# Redesigning an antibody against an XRE family regulator

The target is an XRE family transcriptional regulator from Limosilactobacillus reuteri, its residues written without a prefix: MSKISNYLRNRRKELNMNQTQVAKQIKTSNRAISRHESGKRIPKLEALLEYSKIYHVSIYKLVDLRIEDIKEGETNDVNKNS

The starting antibody Fv, numbered sequentially along its heavy (H:) and light (L:) chains: VH: QVQLQESGPGLVKPSETLSLTCTVSGFSISRSFWHWVRQAPGKGLEWLGVIIFGELVAYNTPFTSRLTISVDTSKNQFSLKLSSVTAADTAVYYCARSYNYNDSHWGQGTLVTVSS VL: EIVLTQSPDFQSVTPKEKVTITCRASQSVDNYLHWYQQKPDQSPKLLIKHASTLASGIPSRFSGSGSGTDFTLTINSLEAEDAATYYCQQSNLLPFTFGQGTKLEIK

Predicted starting complex, target first:
Amino acid sequence: MSKISNYLRNRRKELNMNQTQVAKQIKTSNRAISRHESGKRIPKLEALLEYSKIYHVSIYKLVDLRIEDIKEGETNDVNKNS
Amino acid sequence: QVQLQESGPGLVKPSETLSLTCTVSGFSISRSFWHWVRQAPGKGLEWLGVIIFGELVAYNTPFTSRLTISVDTSKNQFSLKLSSVTAADTAVYYCARSYNYNDSHWGQGTLVTVSS
Amino acid sequence: EIVLTQSPDFQSVTPKEKVTITCRASQSVDNYLHWYQQKPDQSPKLLIKHASTLASGIPSRFSGSGSGTDFTLTINSLEAEDAATYYCQQSNLLPFTFGQGTKLEIK
């Protein structure tokens, strides 16, 4: 189970929200939320910004967890963009 | 070592567009968080906006209608455009990098004066 | 938007004394609160990251504490070179914000 997926699921539960409530607030499908929380899909940056707003957590925290799951370094990202 | 340098005209007429470019060396612009911050003479620091990983942009609320932050990855640069300027937009403009605050780098800053 | 209020706005201090500067956030910023030092005609310089972690190359006389809404920057034995303006900055929620600044002078 990925670090971002565990964090998102746990934070939702801490806020006493179900997946339908989250999907409605960030205007996406229940399936998308479920896939983020099960680790079947790593959330895109745009989705992380919405989670940051709704869950009241730093975008830096969410980006860090995403990067740890991808396990890409700065060198790999530079090569991708060169 | 990562270096940032602001460039652009130091004098802009009222109602025109203020345009600045930050040139980055030693690190890819498509990674990290890249900020614009300004400081009016004798005043505090004001955060303007950020471009995240070369793609996602967020602006400070008062500037959402006037400010555009963009990137040119081929030149490793990101830019600021502020439209409809007034004397209140006179400030030193800084570009900065912060990635988890493990690395914090700032440009030297460039003064832009809005005057007739 | 999260408002950061620093106290005091200005302080004149004798060398070797302890200096305390506070920053209060209008809502929780967890530990996403950072301290910057800015000397005249210079860019801001990061001192403390994530409330209490000393940035690289910063002297150990600087320290930070707090979490949530109440934060403190401490200079344990003031040196002449510490005369500057100090800012807190939060990176918990967009838009990011700075405190109004605290100007520190040497007597």

All structures and changes in binding are computational predictions, unconfirmed by measurement.

## Round 1: H:Ser28→Leu + L:Gln27→Thr

H:Ser28 in CDR-H1 makes no lasting target contact, and L:Gln27 in CDR-L1 only grazes His56. Does replacing both hurt or help binding?

Prediction: Neither. The starting design remains the parent sequence.

Neither new residue engages the target, which may explain the tie despite added contacts elsewhere.

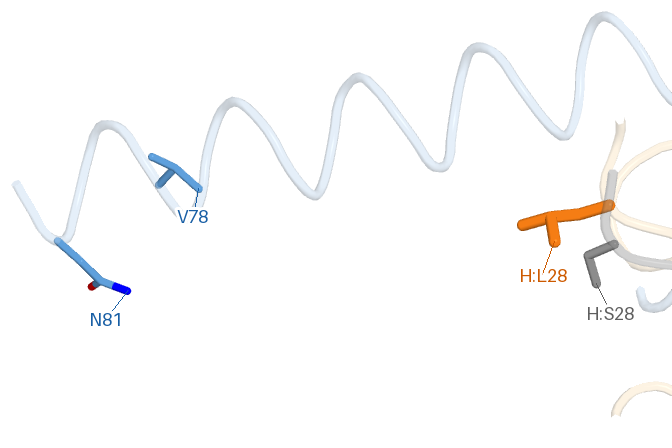
H:Ser28→Leu with target Val78 and Asn81; the old side chain is gray, the new one orange and the target's residues blue. Throughout, dashed lines are the polar contacts of just the one model drawn; some don't hold up in repeat predictions, and the text doesn't count them.

## Round 2: H:Ser98→Asp

H:Ser98 in CDR-H3 hydrogen-bonds to Tyr60. Imagine aspartate there: how would affinity compare?

Prediction: Higher affinity. This becomes the parent sequence.

Aspartate loses the hydrogen bond and only brushes Tyr60 in this model, so the contacts do not explain the gain.

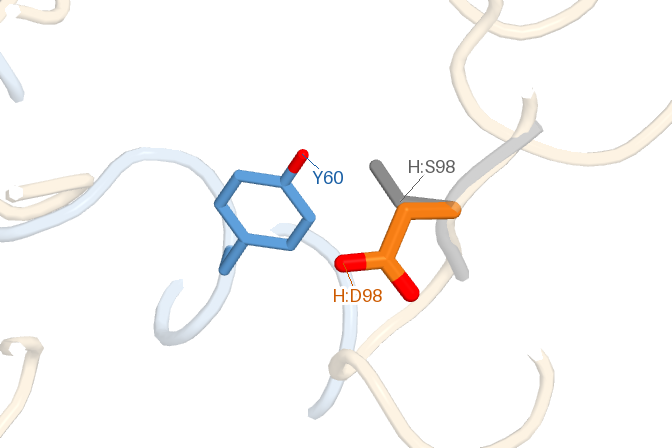
H:Ser98→Asp with target Tyr60.

## Round 3: H:Phe33→Leu

H:Phe33 in CDR-H1 rests against Ile59, Tyr60 and Val63. Is the leucine variant the better binder?

Prediction: No, worse. Phenylalanine stays.

Leucine reaches only Tyr60. Though hydrophobic, it probably cannot cover this nonpolar patch as a broad ring does.

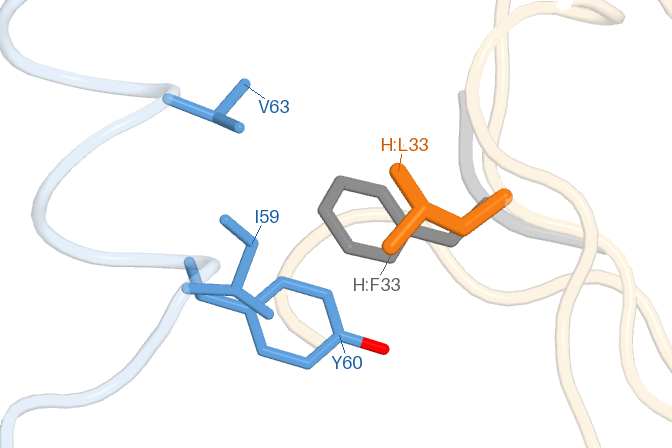
H:Phe33→Leu with target Ile59, Tyr60 and Val63.

## Round 4: H:Asp98→Ile

H:Asp98 lightly touches Tyr60. Does isoleucine hurt or help binding?

Prediction: Neither. Aspartate stays.

Isoleucine forms a backbone hydrogen bond with Tyr60, while H:Tyr99 shifts from Ile67 to Tyr60. The tie suggests that negative charge is not essential here.

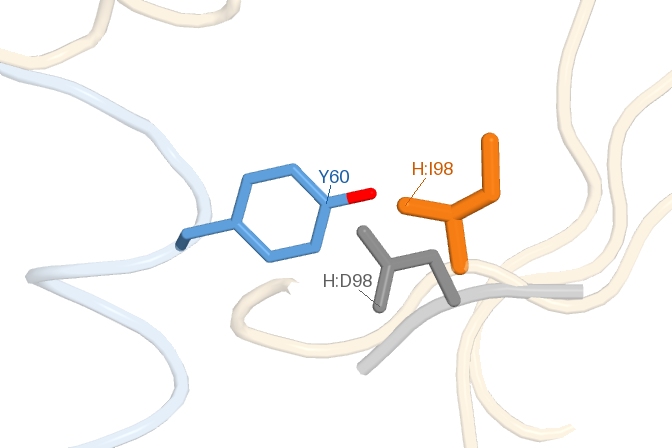
H:Asp98→Ile with target Tyr60.

## Round 5: H:Arg31→Thr

H:Arg31 in CDR-H1 has no stable partner on the target. With threonine instead, how would affinity compare?

Prediction: Higher affinity. Threonine joins the parent sequence.

Threonine finds no partner either, and H:Tyr99 loses a hydrogen bond to Asp64. The replacement removes a long, positively charged side chain, but the contacts leave the benefit unexplained.

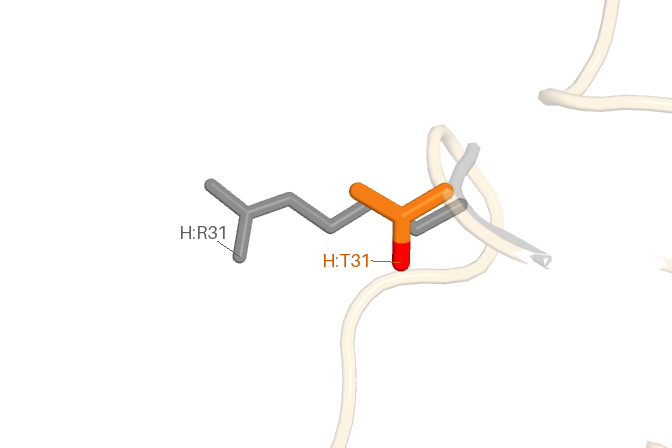
H:Arg31→Thr, with no target residue near enough to draw.

## Round 6: L:Leu94→Asp

L:Leu94 in CDR-L3 just reaches Leu49. Is the aspartate variant the better binder?

Prediction: No, far worse. Leucine stays.

The antibody shifts its pose, with aspartate against Ser58. L:Asp30 gains a salt bridge to Lys61, but contacts including L:Tyr32 with Ser58 and H:Asn100 with Tyr60 disappear. A charge may be costly so near a hydrophobic surface.

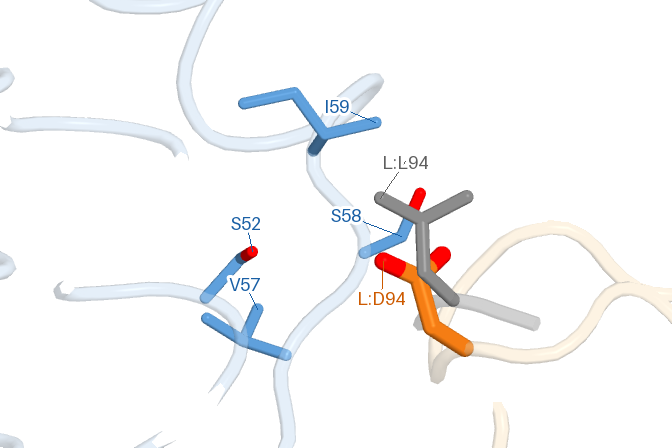
L:Leu94→Asp with target Ser52, Val57, Ser58 and Ile59, the old binder overlaid on the new pose.

## Round 7: H:Val57→Ile + L:Asn92→Gln

H:Val57 in CDR-H2 makes no lasting contact, while L:Asn92 in CDR-L3 skims Ser52 and the stretch from His56 to Ile59. With both replaced, how would affinity compare?

Prediction: Higher affinity. Both enter the parent sequence.

Glutamine lies against His56 and hydrogen-bonds to its backbone, while isoleucine stays unengaged. The longer amide side chain plausibly reaches the target loop better, though neither replacement is tested alone.

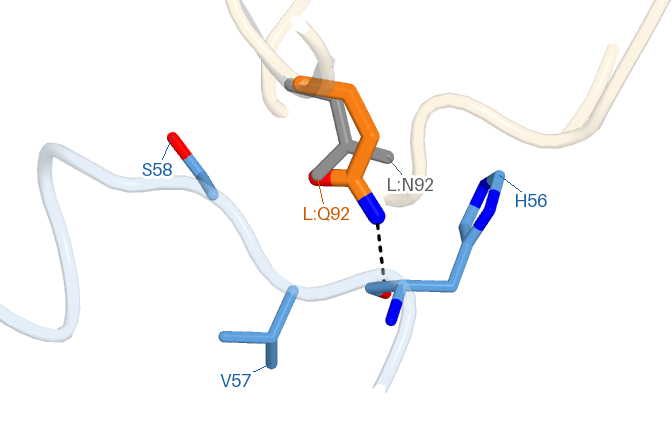
L:Asn92→Gln with target His56, Val57 and Ser58.

## Round 8: H:Leu56→His

H:Leu56 in CDR-H2 sits against the helical residues Leu45 and Leu49. Is the histidine variant the better binder?

Prediction: No, comparable. Leucine stays.

Histidine keeps both contacts, suggesting that this spot tolerates a more polar side chain of similar size.

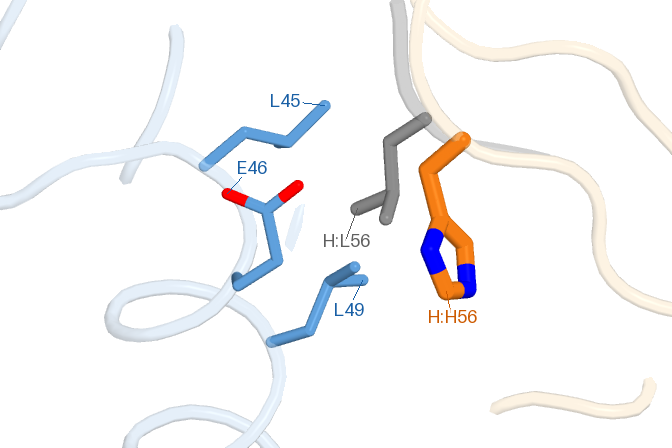
H:Leu56→His with target Leu45, Glu46 and Leu49.

## Round 9: H:Phe33→Leu

In the current parent sequence, H:Phe33 touches Tyr60 and Val63. Does leucine hurt or help binding in this setting?

Prediction: It hurts. Phenylalanine stays.

Leucine again holds Tyr60 but loses Val63, consistent with too little reach.

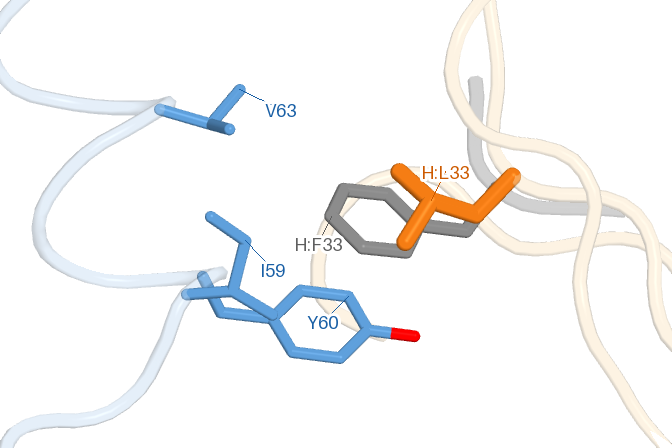
H:Phe33→Leu with target Ile59, Tyr60 and Val63.

## Round 10: L:Tyr32→His

L:Tyr32 in CDR-L1 leans on Ser58 and Tyr60. Imagine histidine there: how would affinity compare?

Prediction: Lower affinity. Tyrosine stays.

Histidine retains only Ser58, and CDR-H3 contacts rearrange. The smaller ring probably cannot span both target residues.

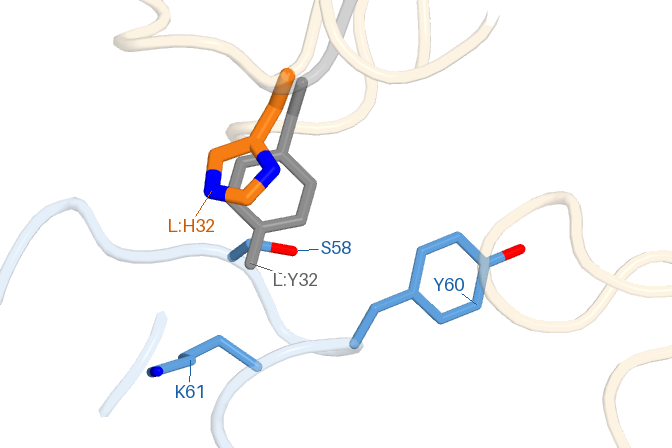
L:Tyr32→His with target Ser58, Tyr60 and Lys61.

## Round 11: H:Phe33→Val + H:Tyr99→Asp

H:Phe33 covers Tyr60 and Val63, and H:Tyr99 in CDR-H3 meets Ile67. Is this double variant the better binder?

Prediction: No, worse. Neither replacement is kept.

Valine contacts only Tyr60, and aspartate leaves Ile67 to graze Tyr60. Lost hydrophobic coverage of the helix is a likely cause, with each replacement's share unknown.

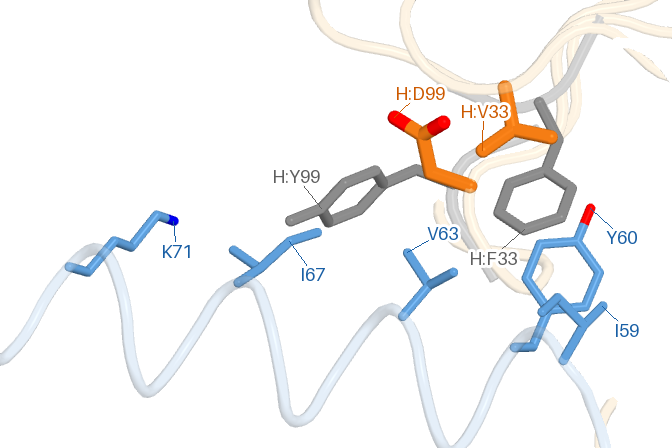
H:Phe33→Val + H:Tyr99→Asp with target Ile59, Tyr60, Val63, Ile67 and Lys71.

## Round 12: H:Phe33→Leu + L:Gln92→Met

H:Phe33 contacts Tyr60 and Val63, while L:Gln92 hydrogen-bonds to the His56 backbone. Does replacing both hurt or help binding?

Prediction: It hurts. The parent sequence stands.

Leucine loses Val63. Methionine lies along His56, Val57 and Ser58 without glutamine's hydrogen bond, and H:His35 loses its bond to Tyr60. Leucine alone is already unfavorable, so methionine's effect is unclear.

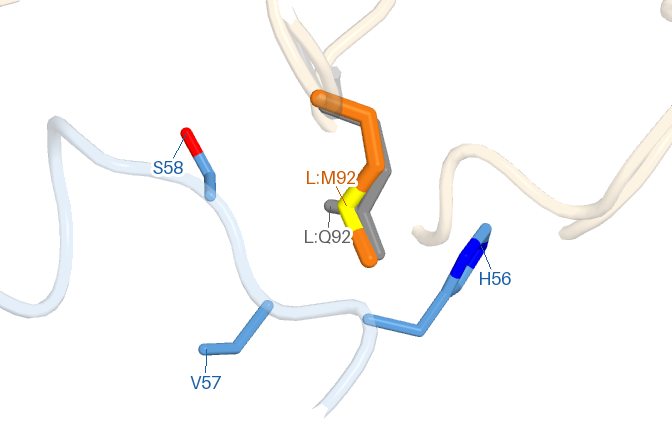
L:Gln92→Met with target His56, Val57 and Ser58.

## Round 13: L:Asp30→Glu + L:Tyr32→Ile

In CDR-L1, L:Asp30 brushes His56 and L:Tyr32 meets Ser58 and Tyr60. With both replaced, how would affinity compare?

Prediction: Lower affinity. Neither replacement is kept.

Neither new residue holds on to the target. Losing the tyrosine ring is a plausible cause, as in round 10, but glutamate may contribute.

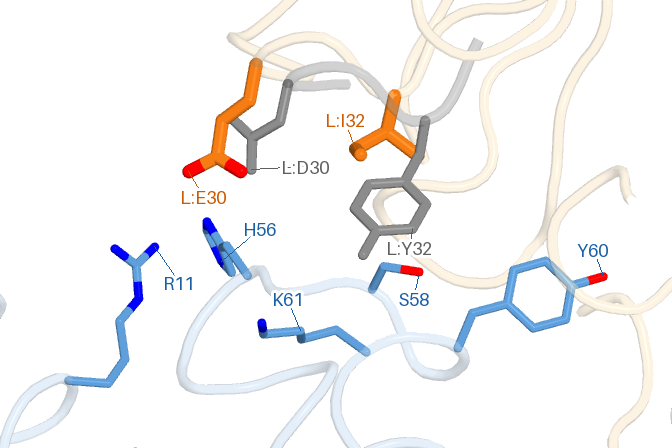
L:Asp30→Glu + L:Tyr32→Ile with target Arg11, His56, Ser58, Tyr60 and Lys61.

## Round 14: H:Phe33→Asp

The H:Phe33 ring lies against Tyr60 and Val63. Is the aspartate variant the better binder?

Prediction: No, far worse. Phenylalanine stays.

Aspartate touches and hydrogen-bonds to Tyr60 but misses Val63, and H:Asp98 loses its hold on Tyr60. The new bond probably cannot repay the cost of putting a charge against a nonpolar patch.

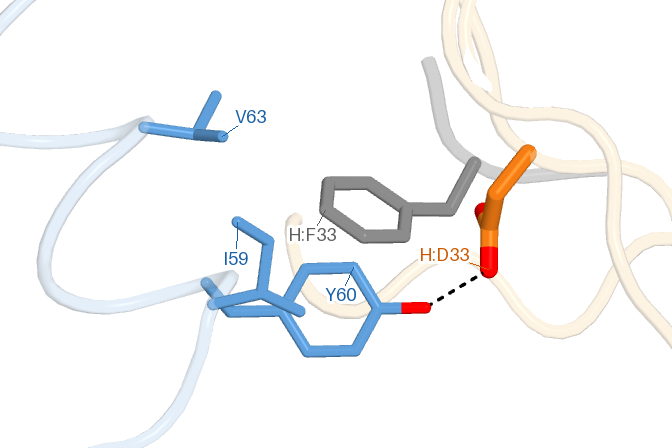
H:Phe33→Asp with target Ile59, Tyr60 and Val63.

## Round 15: H:Phe33→Asn

Here asparagine replaces the same ring over Tyr60 and Val63. Does that hurt or help binding?

Prediction: It hurts. Phenylalanine stays.

Asparagine keeps only Tyr60, although H:Ile52 picks up Ile59 and Val63. The milder loss than with aspartate suggests that charge adds to the penalty for removing the ring.

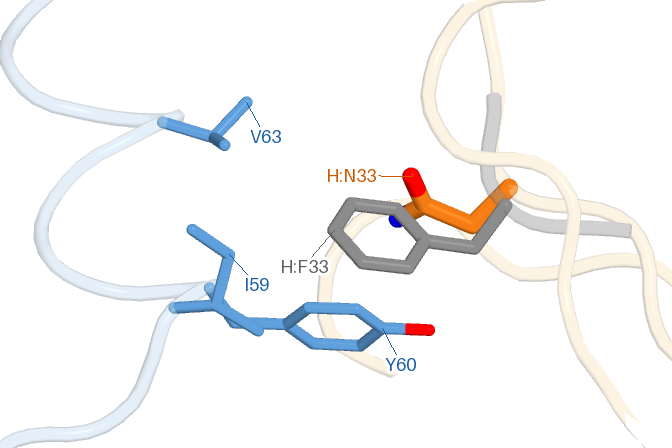
H:Phe33→Asn with target Ile59, Tyr60 and Val63.

## Round 16: H:Phe33→Trp + L:Phe96→Val

H:Phe33 touches Tyr60 and Val63, and L:Phe96 in CDR-L3 touches Ile59 and Tyr60. With both replaced, how would affinity compare?

Prediction: Far lower affinity. The parent sequence stands.

Tryptophan covers Ile59, Tyr60 and Val63, but valine makes no lasting contact and H:Tyr99 leaves Ile67. New polar contacts elsewhere do not compensate. A gap left by valine, crowding by tryptophan, or both could be responsible.

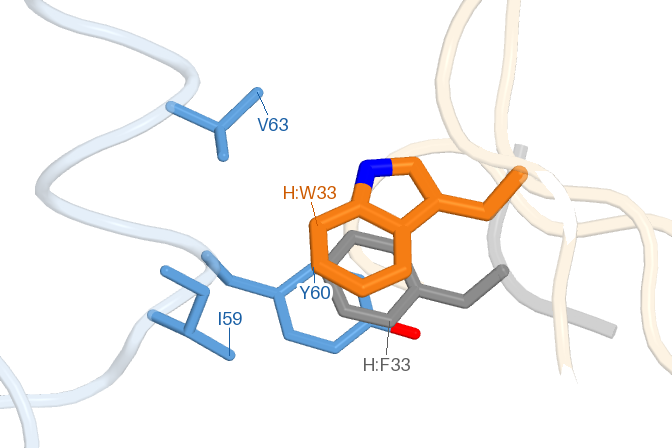
H:Phe33→Trp with target Ile59, Tyr60 and Val63.

## Round 17: H:Glu55→Tyr

H:Glu55 in CDR-H2 rests on Leu45. Is the tyrosine variant the better binder?

Prediction: No, comparable. Glutamate stays.

Tyrosine keeps Leu45 and adds contact and a hydrogen bond with Glu46. That bond may merely replace one with water.

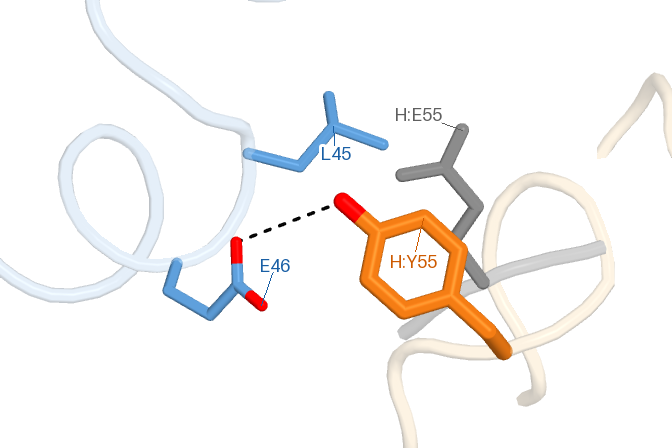
H:Glu55→Tyr with target Leu45 and Glu46.

## The resulting design

The best design comes from round 7 and carries H:Arg31→Thr + H:Val57→Ile + H:Ser98→Asp + L:Asn92→Gln. It is predicted to bind far better than the start. In its confidently modelled interface, H:Asp98 both touches and hydrogen-bonds to Tyr60.

Its sequence: VH: QVQLQESGPGLVKPSETLSLTCTVSGFSISTSFWHWVRQAPGKGLEWLGVIIFGELIAYNTPFTSRLTISVDTSKNQFSLKLSSVTAADTAVYYCARDYNYNDSHWGQGTLVTVSS VL: EIVLTQSPDFQSVTPKEKVTITCRASQSVDNYLHWYQQKPDQSPKLLIKHASTLASGIPSRFSGSGSGTDFTLTINSLEAEDAATYYCQQSQLLPFTFGQGTKLEIK

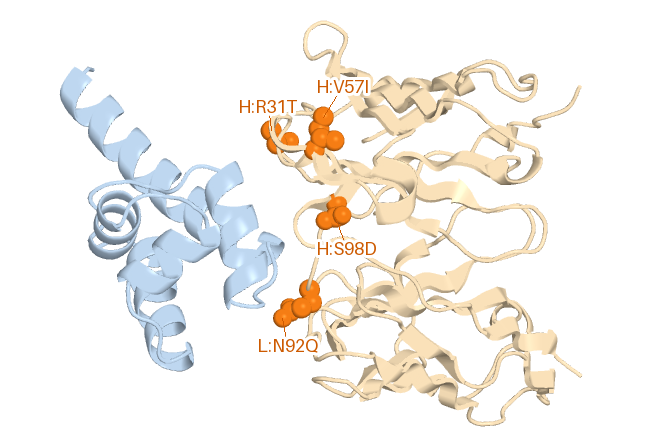
The final complex, with the target pale blue, the binder pale orange and side chains that differ from the start as orange spheres.

## What this target wants

The predictions favor surrounding Tyr60 with aromatic side chains: H:Phe33, H:Tyr101, L:Tyr32 and L:Phe96. The evidence is strongest for H:Phe33, which also reaches Val63, followed by L:Tyr32. H:Phe53 and H:Tyr99 extend this cover to Ile67.

Polar residues supply the modelled hydrogen bonds: H:His35 and H:Asp98 to Tyr60, H:Asn100 to Asp64, and L:Gln92 to the His56 backbone. There is some latitude, since isoleucine at H:98, tyrosine at H:55 and histidine at H:56 each fare about as well as the parent sequence. Outside the direct contacts, threonine is favored over arginine at H:31.

The predictions argue against shrinking the rings around Tyr60 and, especially, against aspartate at H:33 or L:94, even when it brings a new hydrogen bond or salt bridge to the interface.